Student: A tryptophan in a loop stands out at the binding site of this target, an ImmA/IrrE family metallo-endopeptidase from Ruminococcus. The binder is a helical miniprotein of 79 residues.

The target is: MDSDAVYRQIRNLIQHWGTNDPLQLAADMGIMLYDCPDFSQLLGMYTCRWRHRIVLMNPNVHENLYRMVLAHEIGHDQLHRHLAGGEGLREFRLFHTSSQTEYEANVWAAHLLIDNGELMELILNGYDAAAAASMLGVDVNLLLIKVQQMQKLGMRLRLPYAPDSTFFRKIRES

The starting design is: NKEVKKYIKKVEKLLKDENVTPEQLHQAKATLIVYAILLSFQKETSEVKKLKKELNKLIKKVEKKHDKVAKKLAEKAKQ

Structure prediction before any mutation:
Amino acid sequence: MDSDAVYRQIRNLIQHWGTNDPLQLAADMGIMLYDCPDFSQLLGMYTCRWRHRIVLMNPNVHENLYRMVLAHEIGHDQLHRHLAGGEGLREFRLFHTSSQTEYEANVWAAHLLIDNGELMELILNGYDAAAAASMLGVDVNLLLIKVQQMQKLGMRLRLPYAPDSTFFRKIRES
Amino acid sequence: NKEVKKYIKKVEKLLKDENVTPEQLHQAKATLIVYAILLSFQKETSEVKKLKKELNKLIKKVEKKHDKVAKKLAEKAKQ
């Protein structure tokens, strides 16, 4: 995946529609959005069938999580629609641990939701990863994906980050 | 319409599976909702009307089964 091409696509998209709000973008781009309050484990899903681009969302989550999940699903519409546009039954996409396809949708969401300049300002002011993520209204893992992508573009970034060893134990045990 | 009928049969099989998980039922519900939405954009033939009724009925069955299985698993987790 060409991260520079994804970033340029998102810059052009924001310029064209005048917003980086994923709710407004879905409406403007003709993506059909349905809130499903009966969802429990499923955070969201994307499908493209019969020429309709459909996102189902779990509305029973914090606004920040809703925005990140929706941005992730729009990422699938932009990057993976070719996979969903063929013949036959399309599978649901759940917000899970990463395959390459899910990683790419998270990169897309990171570029949409996190502005380069805004993140650079927070880093220069000495905020660590958790604080910067909180101030930007995103999950710290999405922020770290954004930092990784900016580093691949040749930016030399050093984000103060204290690893949580308890966090890694919980991931392995689940 | 063949795609919808095929999926309905798949879900009917899933409802009979003693080992079905709440996740599988939740995913099946979401797919059934997608097909109901897609059929709403089709010309309202007698076939389309019949499939929409079948989908709505099946969605309710899946919800009931999900609640039963989820309750059973929650009771096990307390023990």

How does it sit against that tryptophan, W50?

Tutor: Its first two helices meet W50, and helix 2 runs on across the target's strands toward the loop from D38 to L42. All structures and binding effects here are computed, not measured.

Student: The binder's F41, in helix 2, rests against target M32 and H52. What does F41L do?

Tutor: The variant is predicted to bind more tightly and becomes the working design. Leucine keeps both contacts, so they don't explain the gain; perhaps it fits more easily than the ring.

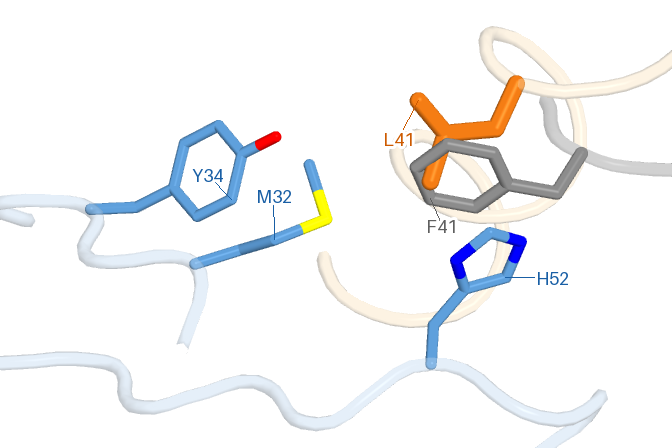
F41L beside target M32, Y34 and H52, with the old side chain gray, the new one orange and target residues blue. In every panel, a dashed line is a polar contact in that particular model; the text counts only contacts that most of the models share.

Student: On the same helix, L38 nestles among target R49, W50, H52 and I54. What about L38D?

Tutor: It is predicted to impair binding severely, and the model finds no convincing placement for the binder. Even with R49 nearby, burying a charge in place of leucine is probably costly.

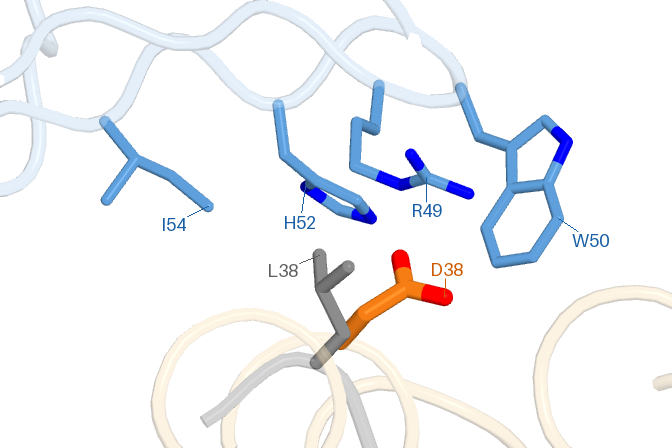
L38D with target R49, W50, H52 and I54.

Student: And L38F, in that same pocket?

Tutor: That variant is far less likely to bind, by the model, and again has no reliable pose. Hydrophobicity alone seems insufficient, as the ring may be too bulky.

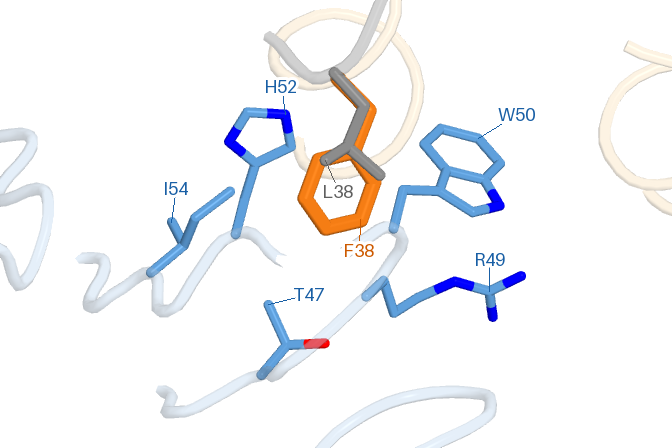
L38F with target T47, R49, W50, H52 and I54.

Student: Q27P and L38G come together. In helix 2, Q27 touches target F92 and makes a backbone hydrogen bond with R90, while L38 fills its pocket.

Tutor: The pair is predicted to bind much more weakly, with no trustworthy arrangement. Proline could distort the helix and glycine could leave the pocket empty, but their effects can't be separated.

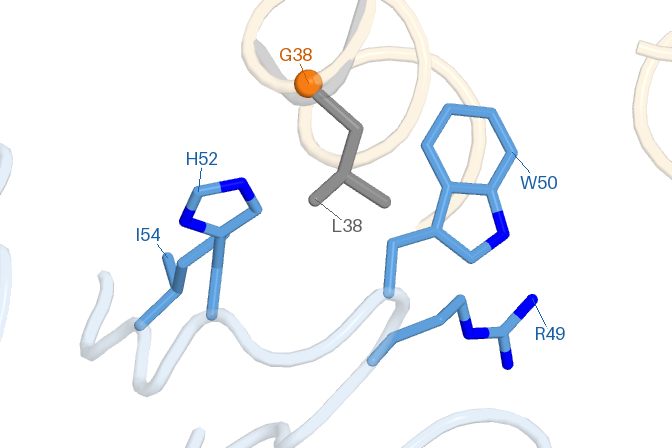
L38G, laid onto the earlier design's pose, with target R49, W50, H52 and I54.

Student: What if Q27T alone replaces that glutamine beside target R90 and F92?

Tutor: This mutation is predicted to improve binding, and it is kept. Threonine lies against target E87 and R90, hydrogen bonding to R90. The binder's Y7 also gains a hydrogen bond and packing with E87, and its E23 reaches F92. A shorter side chain may let these surfaces settle together.

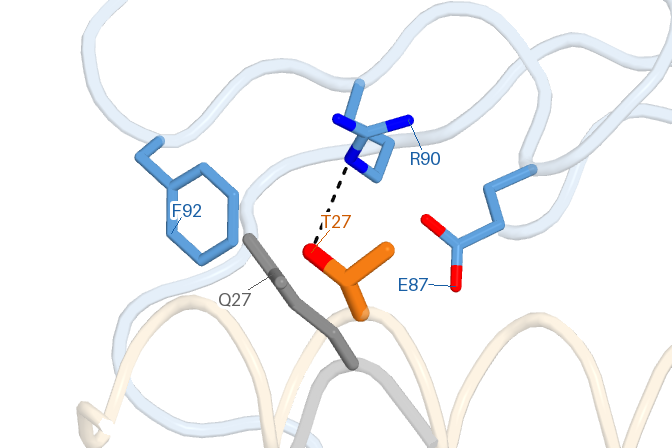
Q27T with target E87, R90 and F92.

Student: How does L38N fare in the pocket by target W50 and I54?

Tutor: The variant is predicted to bind far more weakly and cannot be placed with confidence. Asparagine is neutral and near leucine's size, so the pocket apparently needs nonpolar character as well as fit.

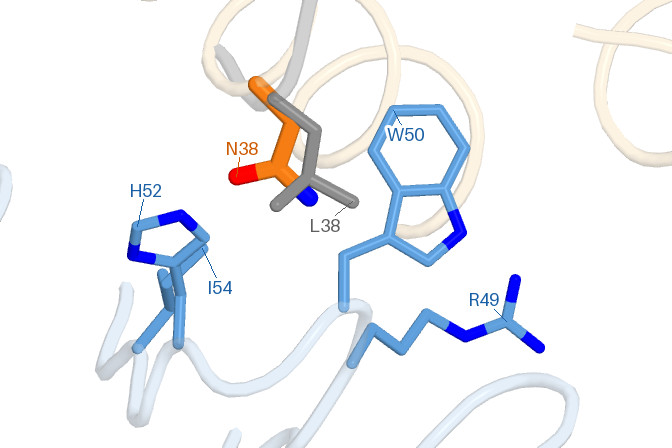
L38N, laid onto the earlier design's pose, with target R49, W50, H52 and I54.

Student: In helix 3, the binder's H66 hydrogen bonds to target Q41. What happens with H66Y?

Tutor: Predicted binding is about the same, so histidine stays. Tyrosine bonds to target S40 instead, seemingly an even trade.

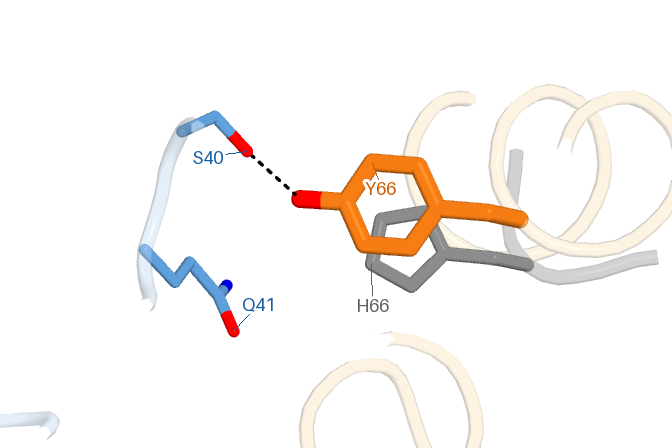
H66Y with target S40 and Q41.

Student: Take T27L with K29Q, both in helix 2. T27 contacts target E87 and R90, and K29 hydrogen bonds to the backbone of target D38.

Tutor: Together they are predicted to impair binding, and neither is kept. The binder shifts, so that L27 only grazes target M32 and Q29 bonds to and rests on H52. The binder's Y7 and E23 lose their partners too. Giving up the old polar anchors may cause the slide, though either mutation could be responsible.

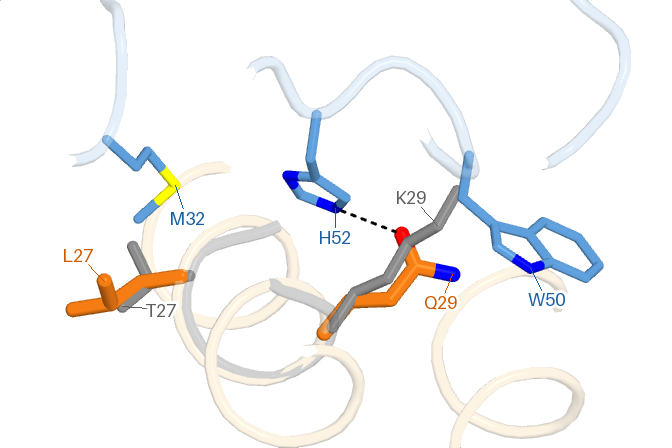
T27L and K29Q with target M32, W50 and H52, the old binder laid onto the new pose.

Student: What about T31N with E63Q? T31 in helix 2 leans on target E87, and E63 in helix 3 sits near the like-charged target D38.

Tutor: This variant is more likely to bind, by the model, and both mutations enter the working design. N31 still touches E87 and adds a hydrogen bond to its backbone, while neutral Q63 just brushes D38. The binder's K29 gains contact with target F39, though its Y35 packs less against R49. The new bond, the relieved repulsion or both could account for the gain.

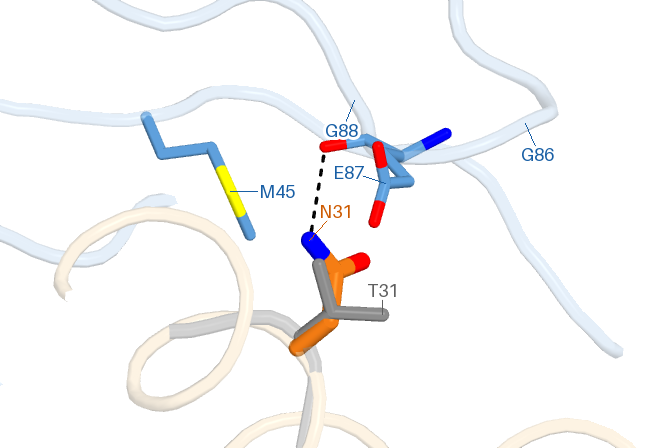
T31N with target M45, G86, E87 and G88.

Student: Y35D is paired with L41Y. In helix 2, Y35 hydrogen bonds to target R49 and lies against W50, and L41 touches M32 and H52.

Tutor: They are predicted to impair binding greatly. D35 forms a salt bridge with R49, and Y41 keeps leucine's partners. However, W50 loses the tyrosine ring and its contacts with the binder's E3 and L39, and K29 leaves target F39. Uncovering W50 is a plausible cause, but the new ring at 41 may contribute.

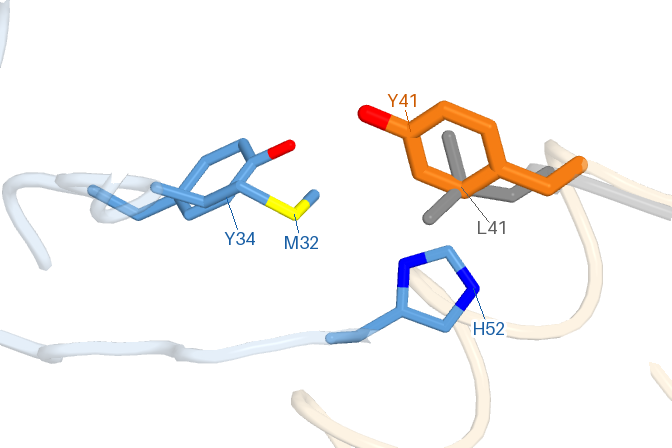
L41Y with target M32, Y34 and H52.

Student: In helix 1, Y7 both packs against and hydrogen bonds to target E87. What does Y7K give?

Tutor: A design much less likely to bind, by the model, so tyrosine stays. Lysine makes a salt bridge with E87, and the binder's H26 trades packing on target S40 for a bond to its backbone. A flexible charge pair probably can't replace the ring's broad contact.

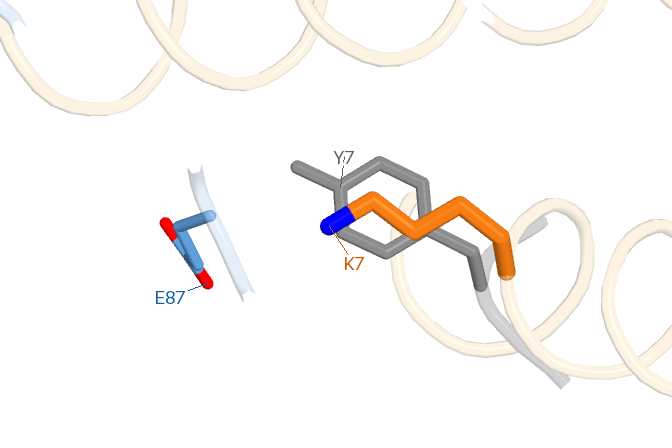
Y7K with target E87.

Student: H26, in helix 2, touches target F39, S40, Q41, L42 and F92, and hydrogen bonds to S40. How about H26Q?

Tutor: It is predicted to bind more tightly, and glutamine is carried forward. Q26 bonds to the S40 backbone and still meets Q41, L42 and F92. Nearby, the binder's P22 gains a backbone hydrogen bond with target Q41, and N31 reaches M45. Its K29 swaps contacts with F39 and the D38 backbone for a salt bridge to D38. A slender, flexible amide may seat better against this loop.

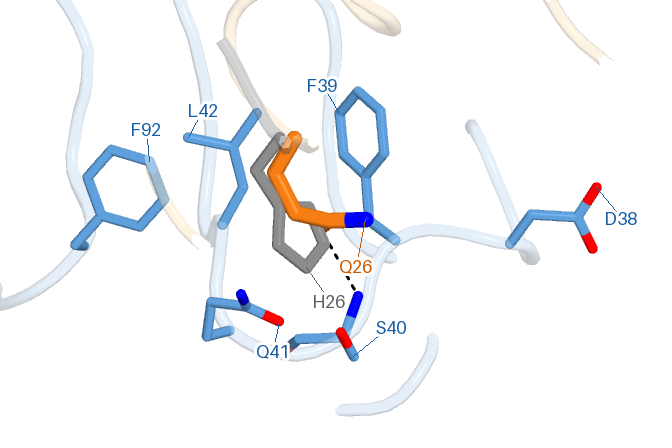
H26Q with target D38, F39, S40, Q41, L42 and F92.

Student: Then what does Q26I do, replacing the glutamine bonded to target S40?

Tutor: The variant is predicted to bind more weakly. Isoleucine retains contact with target Q41, L42 and F92, but its side chain can't hydrogen bond. The binder's P22, A30 and N31 lose contacts with Q41, F39 and M45 respectively, suggesting that glutamine helps position the helix.

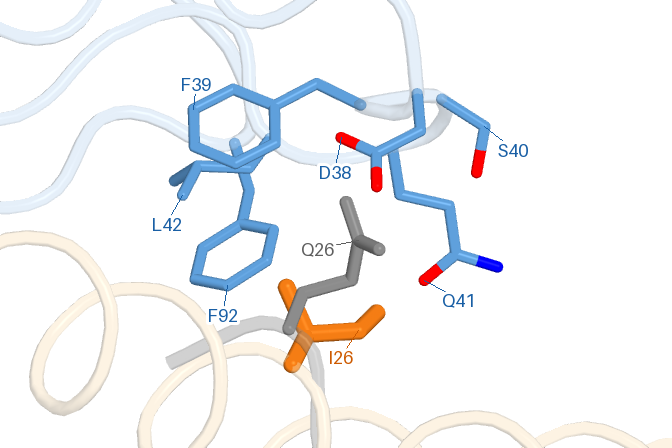
Q26I with target D38, F39, S40, Q41, L42 and F92.

Student: The binder's H66 now both touches and hydrogen bonds to target Q41. What about H66F?

Tutor: The model sees essentially no change in binding, and it isn't adopted. Phenylalanine rests on target S40 and Q41 without that bond, while the binder's P22 and Q26 lose contact with Q41. Position 66 seems tolerant of different rings.

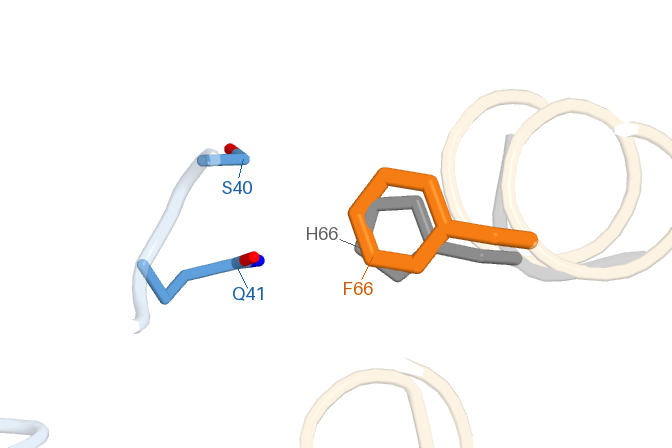
H66F with target S40 and Q41.

Student: Early in helix 2, E23 lies against target F92. What follows from E23D?

Tutor: It is predicted to bind about as tightly, so glutamate remains. Aspartate keeps F92 and hydrogen bonds to target Q41, and the binder's K29 regains its bond to the D38 backbone. Extra hydrogen bonds may add little where water competes for them.

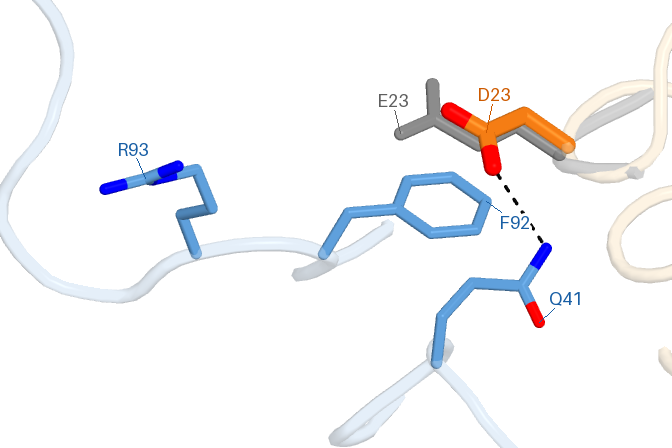
E23D with target Q41, F92 and R93.

Student: L39, also in helix 2, touches target W50. And L39A?

Tutor: Binding is about as likely as before, by the model, and leucine stays. Alanine makes no lasting target contact, while the binder's K29 again bonds to the D38 backbone. Unlike its neighbor L38, L39 appears peripheral.

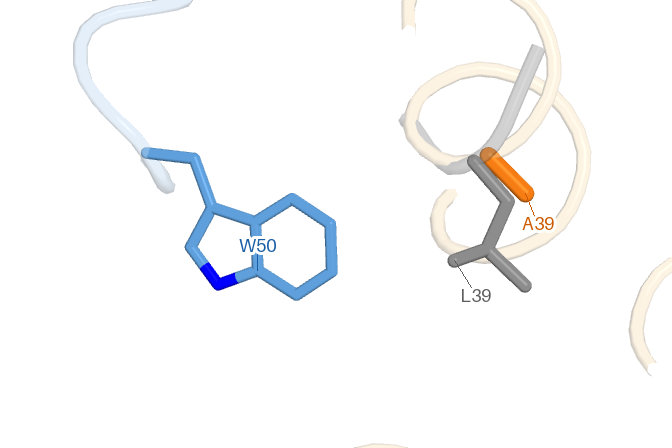
L39A with target W50.

Student: Q26 holds the target's S40 backbone and lies against Q41, L42 and F92. What does Q26Y do?

Tutor: That mutation is predicted to impair binding sharply. Tyrosine hydrogen bonds to S40 and touches S40, Q41 and F92, but leaves L42. The binder also loses P22's bond to Q41, N31's contact with M45 and Y7's packing on E87. The large ring probably disturbs how the helices sit.

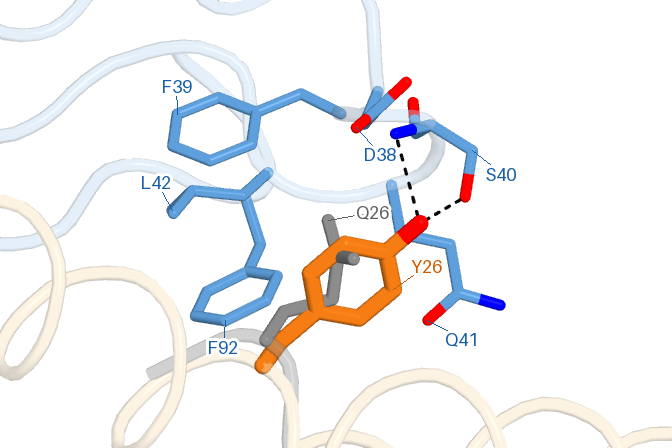
Q26Y with target D38, F39, S40, Q41, L42 and F92.

Student: What about L41Q, where the binder's leucine meets target M32 and H52?

Tutor: Predicted binding hardly changes, so leucine is retained. Glutamine keeps both partners, and the binder's I37 gains contact with target I54. This spot seems to accept a flexible side chain, polar or not.

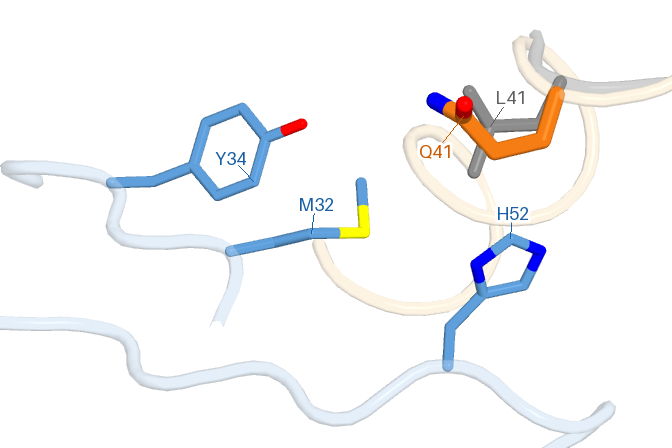
L41Q with target M32, Y34 and H52.

Student: Which design comes out best overall?

Tutor: The one carrying H26Q, Q27T, T31N, F41L and E63Q. It is predicted to bind far more tightly than the start, and the model is confident of its interface.

Its sequence is: NKEVKKYIKKVEKLLKDENVTPEQLQTAKANLIVYAILLSLQKETSEVKKLKKELNKLIKKVQKKHDKVAKKLAEKAKQ

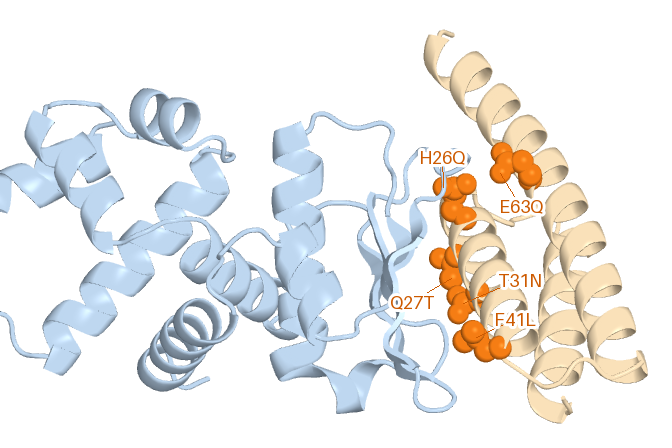
The final complex, with the target pale blue, the binder pale orange and side chains that differ from the start as orange spheres.

Student: So what does this target want from a binder?

Tutor: The predictions favor a helix with leucine at 38, in the pocket formed by target R49, W50, H52 and I54. The binder's Y35 covers W50, and its I33, V34 and I37 lie along the strands, though none was tested alone.

Around that core, they favor glutamine at 26 for the target's S40 backbone, threonine at 27 for R90, and tyrosine at 7 for E87. Asparagine at 31 and a neutral residue at 63 are supported only as a pair. Position 41 prefers leucine to phenylalanine and accepts glutamine, while 23, 39 and 66 tolerate the changes tried.

They argue against polar or bulky residues at 38, a large ring or isoleucine at 26, and trading an interface tyrosine for a salt bridge.